# Mutations in a nanobody designed against a YdhG-like domain-containing protein

The target was a YdhG-like domain-containing protein from Bacteroidota.

Target sequence: MGNVEDFISQLENDQKEIMLYFHELLAHQLELEDRIRFKIPFYYHKSWVCYLNPIKKNAVELAFLFGQELSNQQGLLEANGRKQVAGIRFSKVEEIPVDLVYEVIQEALMLDEMKYNKRKSKSP

Starting nanobody (VHH), numbered sequentially along the chain: EVQLVESGGGLVQPGRSLTLSCAASGFTISDYVMGWYRQAPGKQRELVAAILLGPTLYADSVKGRFTISRDNAKNSIYLQMNSLRPEDTALYYCAAINWANKLVYWGQGTQVTVSS

Folding the sequences together gives this model.
């Protein structure tokens, strides 16, 4: 559980600031479970919802595991050749469109709840 | 005080339609994710539809048949239910979910019964 904070502490500059911003939002304000998986931070609600992936030395992607099922009415999500995942890349914390990104996260949490309910309804 | 009041339920035959309404007072619905839940006797509560600022979401069991909508000027949400089936029989209630993903307000519900 503290492994995500350790991971973020080793980053520098804008990547660290972006990661700290999203970790505070996802783990502390939204109370998602956080874990290092595949060497990067993942976040869990009813299942695994999203992860934070540092890109080279200057960017971070917030990626959603079922991002291609989200509406993308905000125009932020990019698949980048992936079939299920879609995400948003950030280079500076000041450039995060907070209200729009928050709505994408909320949409993802609602999708996660509906997928979980479907799985439970199959079991007597 | 905060209040969510559902209306529009009733007894209908399979294949027919109903429109549910939910009027909110004491808070502004546009500050929340609004949703319709249903619960049948002996079953778990189920989120069937949700509306954010623009996006809408539906459970697979109602997709294509149910439509959620919002009227911010009337501080109300609606659920249009078409092609009703006996398995749609439930107590339907609206709820507000805050930005921390917590269910904070809900109404007492309106009964929908689909039966021959």
């Amino acid at each position: 559980m503290g492994n995500v904070e350790d991971f973020i502490s080793q980053l520098e500059n804008d990547q660290k600031e972006i990661m700290l911003y999203f970790h505070e939002l996802l783990a502390h304000q939204l109370e998602l479970e956080d874990r290092i998986r595949f060497k990067i931070p993942f976040y869990y609600h009813k299942s695994w919802v999203c992860y934070l992936n540092p890109i080279k030395k200057n960017a971070v992607e917030l990626a959603f595991l079922f991002g291609q099922e989200l509406s993308n009415q905000q125009g932020l999500l990019e698949a980048n050749g992936r079939k299920q995942v879609a995400g948003i890349r950030f280079s500076k914390v000041e450039e995060i469109p907070v209200d729009l990104v928050y709505e994408v996260i909320q949409e993802a949490l609602m999708l996660d709840e509906m997928k979980y309910n479907k799985r439970k309804s199959k079991s007597p | 005080e905060v209040q969510l009041v559902e209306s529009g339920g009733g007894l209908v035959q399979p294949g027919r339609s109903l429109t549910l309404s939910c009027a909110a007072s004491g808070f502004t619905i546009s500050d929340y994710v609004m949703g319709w839940y249903r619960q049948a006797p002996g079953k778990q509560r189920e989120l069937v539809a949700a509306i954010l600022l623009g996006p809408t979401l539906y459970a697979d069991s109602v997709k294509g048949r149910f439509t959620i909508s919002r009227d911010n000027a009337k501080n109300s949400i609606y659920l249009q239910m078409n092609s009703l089936r006996p398995e749609d029989t439930a107590l339907y209630y609206c709820a507000a979910i805050n930005w921390a993903n917590k269910l904070v307000y809900w109404g007492q519900g309106t009964q929908v019964t689909v039966s021959s």

All structures and binding effects described here were computed rather than measured.

## Design 1: L52D

With the starting nanobody as the baseline, Leu52 in CDR2 was changed to aspartate. The leucine lay against Glu103, Gln106 and Glu107 on a target helix. Predicted binding after L52D was greatly reduced, and no reliable complex was obtained. A carboxylate here would probably be repelled by the two glutamates, while also giving up the leucine's nonpolar packing.

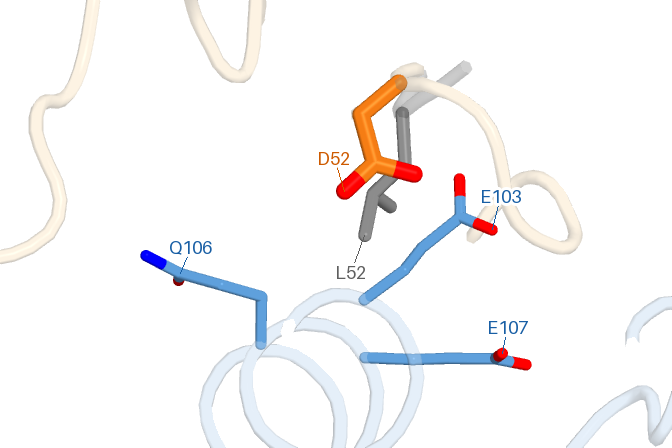
L52D overlaid on the baseline pose, with the old side chain in gray, the new one in orange and target Glu103, Gln106 and Glu107 in blue. Each close-up shows one of several predicted models, with close polar atoms joined by dashes; the discussion ignores those that don't recur across predictions.

## Design 2: P55Q

Glutamine replaced CDR2 Pro55, which touched both a target loop (Ser71, Gln73) and the helix (Glu103, Glu107). The mutation was expected to weaken the complex severely. The nanobody could not be placed with confidence, perhaps because a long, flexible side chain lacks both the compact shape of proline and its restraint on the backbone.

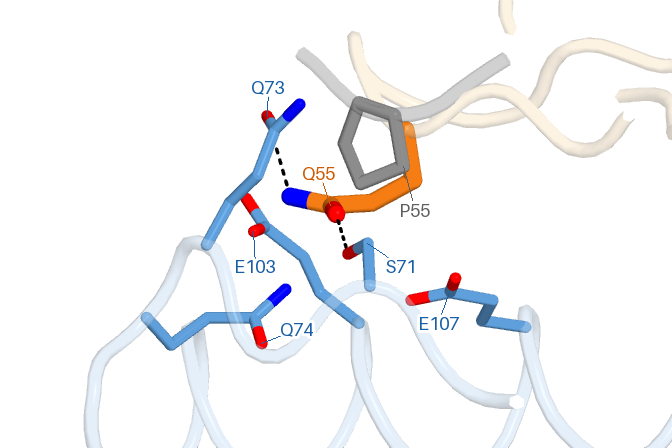
P55Q beside target Ser71, Gln73, Gln74, Glu103 and Glu107.

## Design 3: P55S

The same proline, between the target's loop and helix, was changed to serine. With P55S, the nanobody was predicted to be a looser partner. Its binding geometry was uncertain. Serine cost less than glutamine, suggesting that a small residue fitted more easily but still could not stand in for the ring.

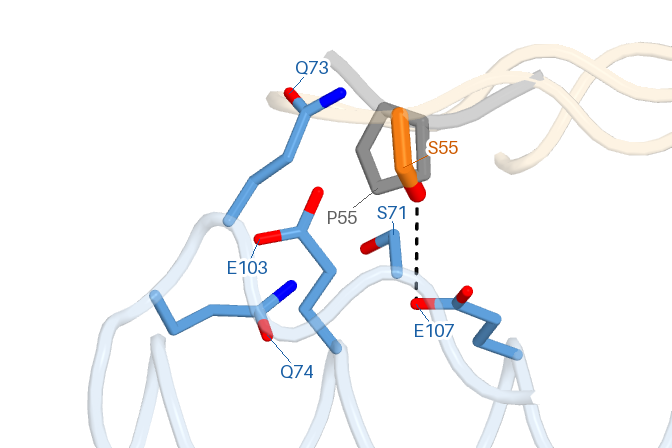
P55S beside target Ser71, Gln73, Gln74, Glu103 and Glu107.

## Design 4: L52T

Threonine took the place of Leu52, which rested on target Glu103, Gln106 and Glu107. Computed binding after L52T was reduced, and the starting nanobody remained the baseline. No dependable model of the contacts emerged. Threonine avoids the charge of aspartate, consistent with its smaller penalty, but may have been too short to cover the same surface as leucine.

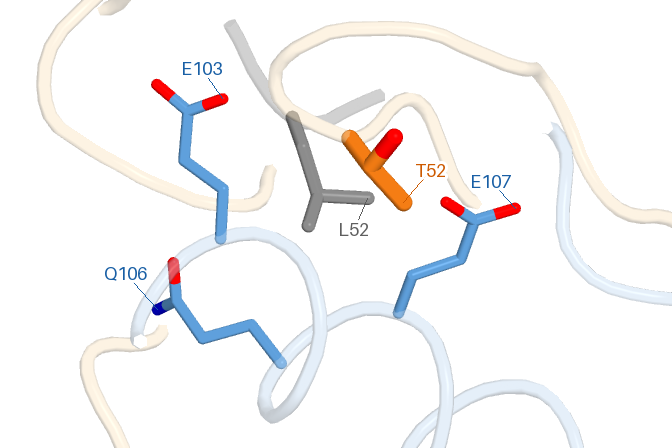
L52T facing target Glu103, Gln106 and Glu107.

## Design 5: A100K

Ala100 in CDR3, which only grazed target Gln29, Leu30 and Tyr102, was mutated to lysine. A100K was expected to strengthen the complex, and this design became the baseline.

Lys100 packed against target Tyr102, plausibly because its long aliphatic stem reached a surface that a methyl group could not. Elsewhere, binder Trp99 gained contact with target His45 and Leu109, and binder Leu57 with target Leu111. Binder Pro55 and Leu57 lost their packing on target Glu107, and binder Asn101 its hydrogen bond to His45. Part of the benefit may therefore have come from a resettling of the interface.

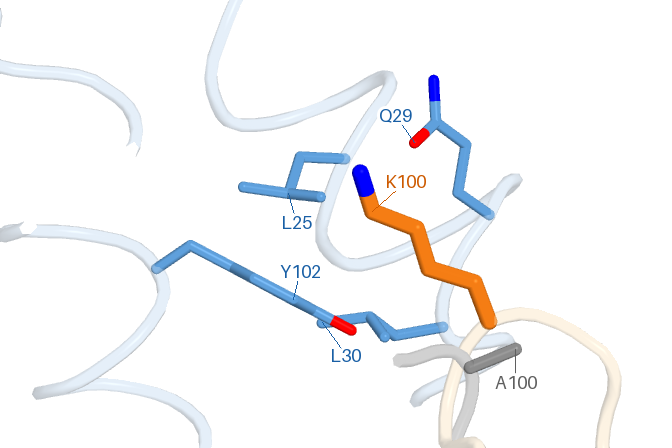
A100K among target Leu25, Gln29, Leu30 and Tyr102.

## Design 6: W99V

Valine was substituted for CDR3 Trp99, which in the new baseline contacted target His45, Gln106, Leu109 and Met110. The resulting nanobody was predicted to be a far looser partner. It had no well-defined position on the target, probably because valine is much too small to span the patch covered by the indole.

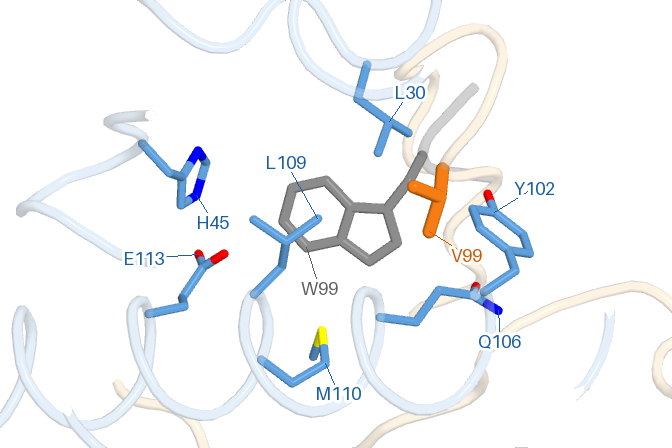
W99V overlaid on the baseline pose, with target residues including His45, Gln106, Leu109 and Met110.

## Design 7: V33I

Val33 in CDR1, which sat against target Gln106 and Met110, was changed to isoleucine. Predicted binding after V33I fell sharply, and the complex could not be modelled reliably. Isoleucine is just one carbon larger, so the result suggested a snug site with little room to spare.

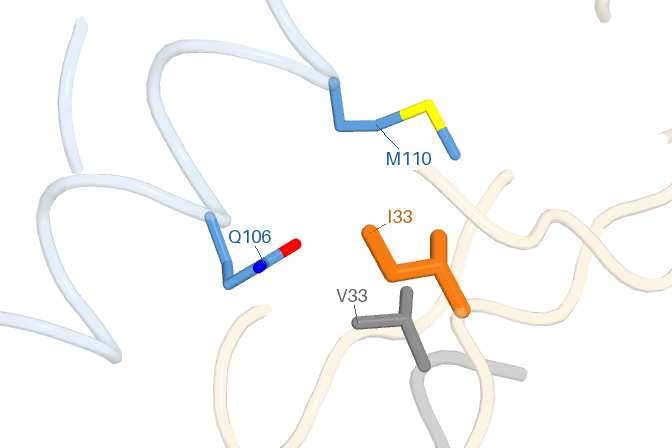
V33I next to target Gln106 and Met110.

## Design 8: W99Y

Tyrosine replaced Trp99 at the patch formed by target His45, Gln106, Leu109 and Met110. W99Y was expected to weaken the complex greatly. No trustworthy bound arrangement was found. An aromatic ring alone was apparently insufficient, perhaps because tyrosine offers a narrower face than tryptophan and ends in a polar hydroxyl.

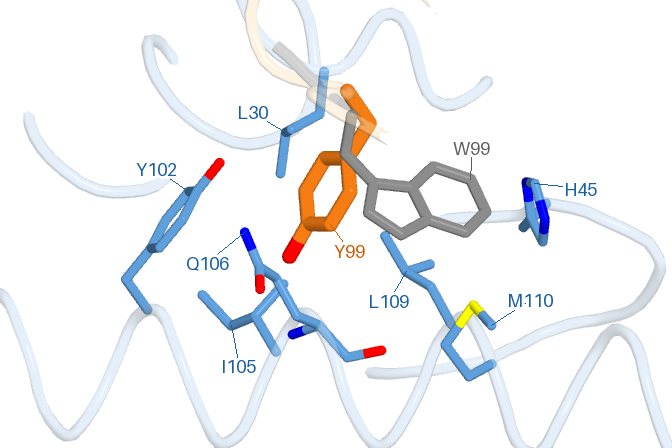
W99Y with target residues including His45, Ile105, Gln106, Leu109 and Met110.

## Design 9: G54N

Gly54 in CDR2, in only marginal contact with target Gln73 and Glu103, was mutated to asparagine. This was predicted to make the nanobody a much looser partner. The new contacts could not be assigned, and the sparse original ones did not explain the loss. The loop may need a backbone conformation that glycine adopts most easily.

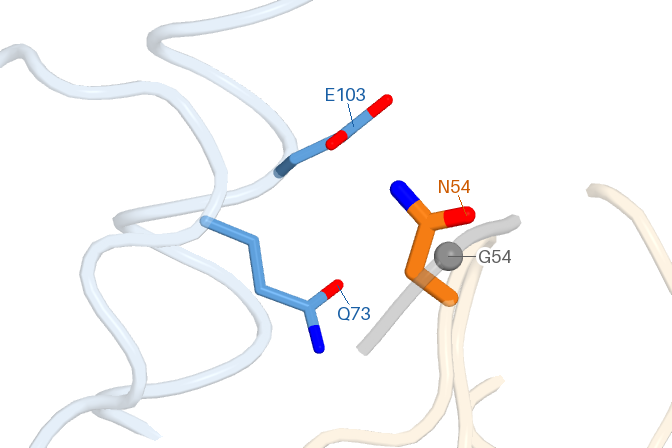
G54N near target Gln73 and Glu103.

## Design 10: P55H

Histidine was introduced at Pro55, which now lay against target Gln73 and Glu103. Computed binding after P55H was strongly reduced, with no clear placement of the nanobody. As with glutamine, a larger polar side chain and the loss of proline's rigidity probably disturbed the fit of CDR2.

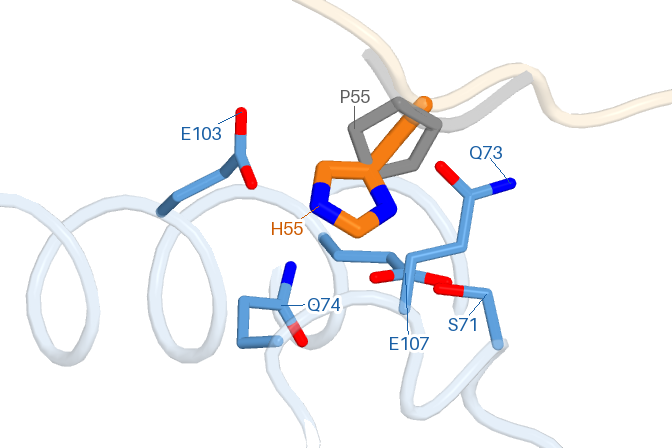
P55H overlaid on the baseline pose, beside target Ser71, Gln73, Gln74, Glu103 and Glu107.

## Design 11: L53S

Leu53 in CDR2, whose side chain made little contact with target Glu103, was changed to serine. L53S was expected to strengthen the complex greatly, and it was carried forward with A100K as the baseline.

Ser53 formed a hydrogen bond to Glu103, while binder Leu57 lost contact with target Met114. The likely gain was the exchange of a poorly packed hydrophobic group for a polar one better suited to the neighbourhood of a carboxylate.

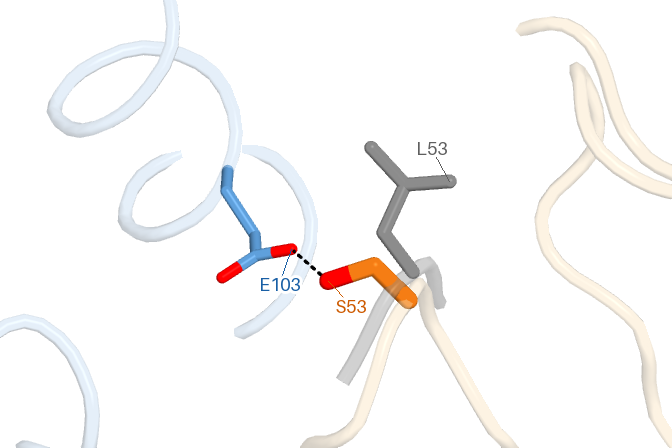
L53S next to target Glu103.

## Design 12: W99G

Mutation of Trp99 to glycine removed the side chain that covered target His45, Gln106, Leu109 and Met110. The nanobody was predicted to become a looser partner.

The Gly99 backbone hydrogen-bonded to target Tyr102. Binder Asn101 gained a hydrogen bond to His45 and packing on Leu109, and binder Leu57 again touched target Met114. However, binder Val33 lost contact with Gln106, binder Lys100 with Tyr102, and binder Lys102 its hydrogen bond to the target's Leu30 backbone. Glycine's flexibility may have let Asn101 take over part of the vacated patch, softening the loss.

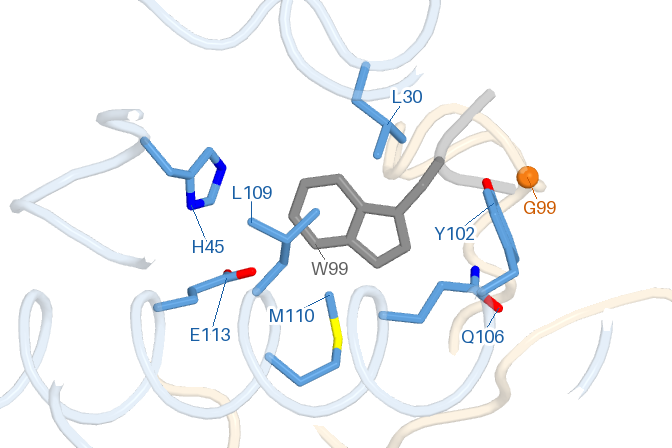
W99G with target residues including His45, Tyr102, Gln106, Leu109 and Met110.

## Design 13: W99V

Valine again replaced Trp99, this time in the baseline containing Ser53, where the indole still lay on target His45, Gln106, Leu109 and Met110. Predicted binding after W99V was once more greatly reduced, and the bound geometry was unresolved. The improvement in CDR2 evidently could not make up for the missing tryptophan.

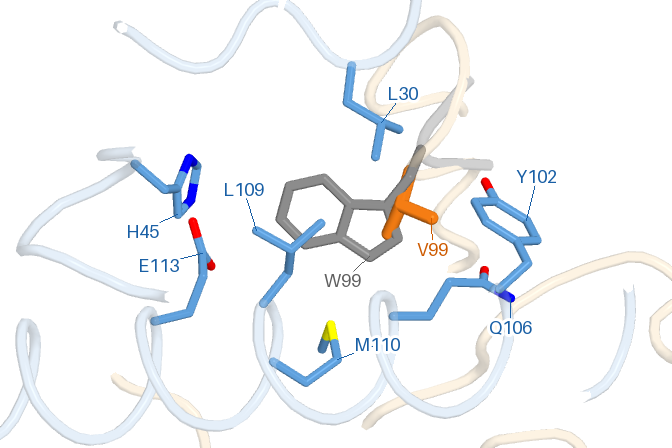
W99V overlaid on the baseline pose, with target residues including His45, Gln106, Leu109 and Met110.

## Design 14: G54Y

Gly54, which just brushed target Gln73, was mutated to tyrosine. The mutation was expected to weaken the complex severely.

Tyr54 packed against Gln73, binder Gln44 against target Lys120, and binder Lys100 hydrogen-bonded to target Gln29. Meanwhile, binder Pro55 and Lys102 lost their packing on target Glu103 and Glu31, respectively. Added contacts thus did not ensure a better prediction. Together with G54N, the result suggested that a side chain here distorted CDR2.

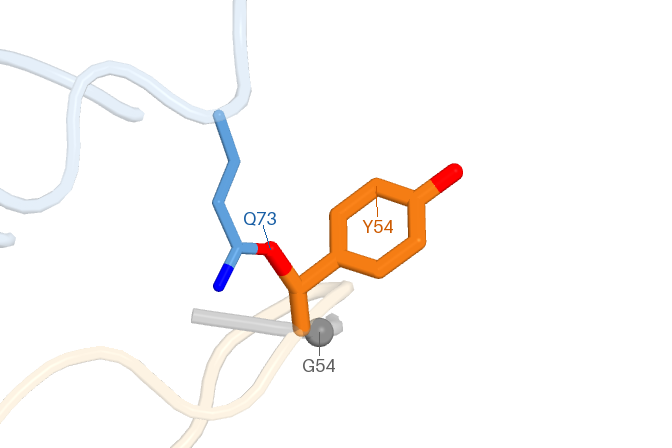
G54Y beside target Gln73.

## Design 15: L52Y

Tyrosine was substituted for Leu52, which contacted target Glu103, Gln106 and Glu107. With L52Y, the nanobody was modelled as a far looser partner.

Tyr52 kept Glu103 and Gln106 but reached target Tyr102 instead of Glu107. Binder Ala50, Ser53 and Pro55 gained packing on target Met110, Glu103 and Glu107, respectively. Binder Leu47 and Ile97 came away from Met110, and Pro55 from target Gln73. The bulky ring probably shifted the nanobody on the helix, at a site best matched by a medium-sized aliphatic residue.

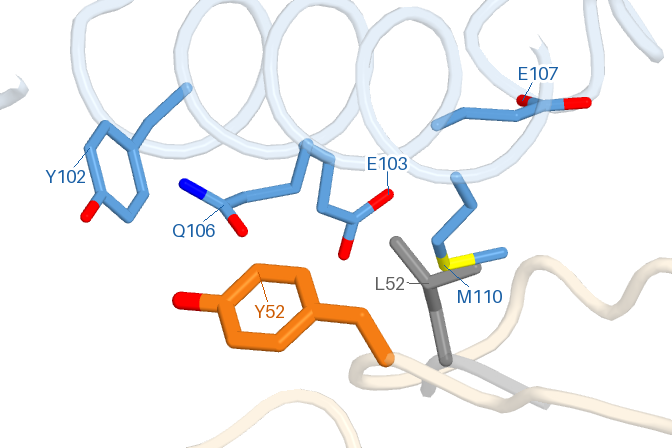
L52Y facing target Tyr102, Glu103, Gln106, Glu107 and Met110.

## Design 16: S53R

Ser53, hydrogen-bonded to target Glu103, was changed to arginine. Computed binding after S53R was essentially unchanged, and the baseline kept serine.

Arg53 made only glancing contact with Glu103, with no salt bridge. Binder Pro55 regained contact with target Glu107, and binder Lys102 lost its hydrogen bond to the target's Leu30 backbone. The serine hydrogen bond therefore seemed dispensable, and a hydrophilic residue compatible with the acidic surface may have mattered more.

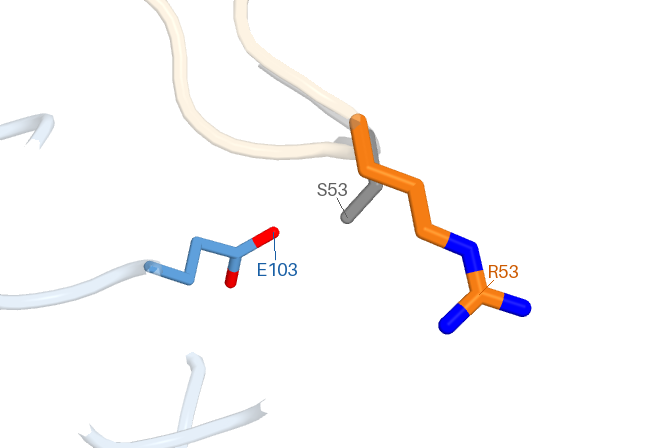
S53R next to target Glu103.

## Design 17: V33L

Leucine replaced Val33, which packed against target Gln106 and Met110. V33L was expected to weaken the complex greatly.

Leu33 retained only Met110, and binder Lys102 traded its hydrogen bond to the target's Leu30 backbone for a salt bridge with target Glu31. Since isoleucine had also fared badly, the site appeared to require valine's size and shape as well as its hydrophobicity.

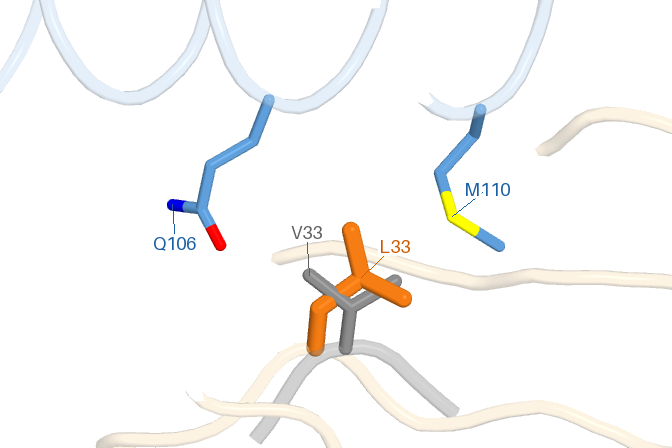
V33L next to target Gln106 and Met110.

## Design 18: W99T

Trp99, spanning target His45, Gln106, Leu109 and Met110, was mutated to threonine. The nanobody was predicted to be a much looser partner, and no convincing complex emerged. Like valine, threonine is short and β-branched, so it probably supplied neither the surface of tryptophan nor the backbone freedom of glycine.

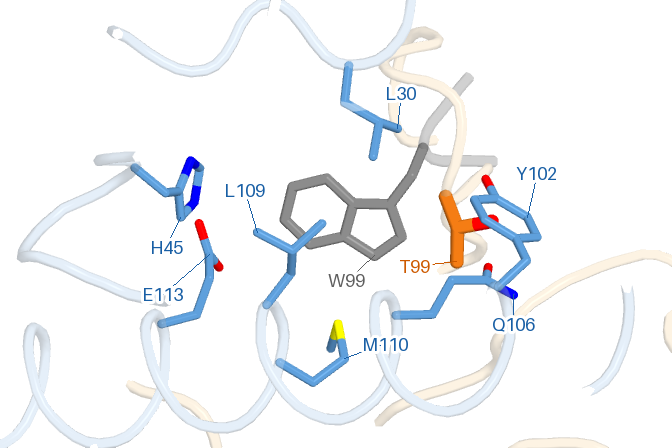
W99T overlaid on the baseline pose, with target residues including His45, Gln106, Leu109 and Met110.

## Design 19: S53Y

Tyrosine took the place of Ser53, the hydrogen-bond partner of target Glu103. Predicted binding after S53Y dropped steeply.

Tyr53 lacked that bond and scarcely reached target Gln106. Binder Pro55 exchanged contact with Glu103 for target Glu107, and binder Lys102 lost its bond to the target's Leu30 backbone. Because arginine was tolerated, size alone was an unlikely cause. Tyrosine, like the original leucine, probably presented hydrophobic bulk with little to pack against.

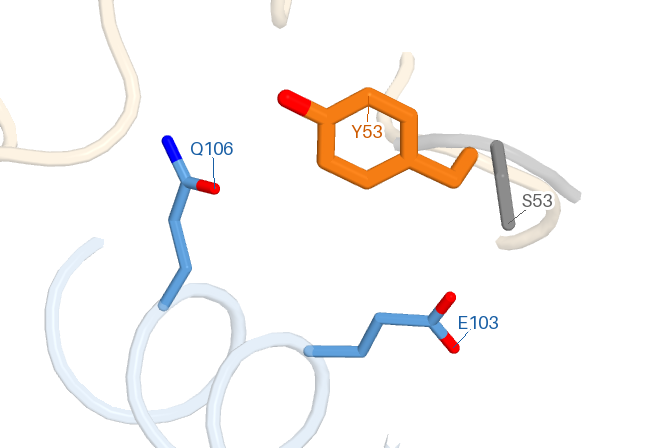
S53Y near target Glu103 and Gln106.

## L53S with A100K, and what the target favors

Design 11, carrying L53S and A100K, ranked best overall and was predicted to bind far better than the starting nanobody. Its interface was modelled with moderate confidence.

Final sequence: EVQLVESGGGLVQPGRSLTLSCAASGFTISDYVMGWYRQAPGKQRELVAAILSGPTLYADSVKGRFTISRDNAKNSIYLQMNSLRPEDTALYYCAAINWKNKLVYWGQGTQVTVSS

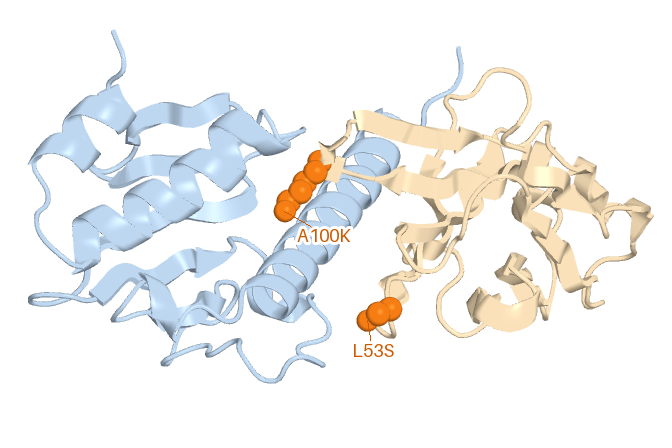
The whole final complex, with the target in pale blue, the nanobody in pale orange and the L53S and A100K side chains as orange spheres.

The predictions favored close nonpolar packing along the target helix running from Tyr102 to Met114. Target Met110 was central, contacted by binder Val33, Leu47, Leu57, Ile97 and Trp99. Around this core, binder Asp60 formed a salt bridge with target Lys118, binder Glu46 touched target Asn117, and binder Lys102 engaged target Leu30 and Glu31, although these outer contacts were not tested by mutation.

Among the binder positions tested, the predictions favored a broad indole at 99, a compact valine at 33, leucine at 52, and Gly54 followed by Pro55. They also preferred a hydrophilic residue at 53, either serine or arginine, beside target Glu103, and lysine over alanine at 100, where it reached target Tyr102. They disfavored aspartate, threonine or tyrosine at 52, hydrophobic bulk at 53, added side chains at 54, every tested replacement of Pro55 or Trp99, and even one extra carbon at 33.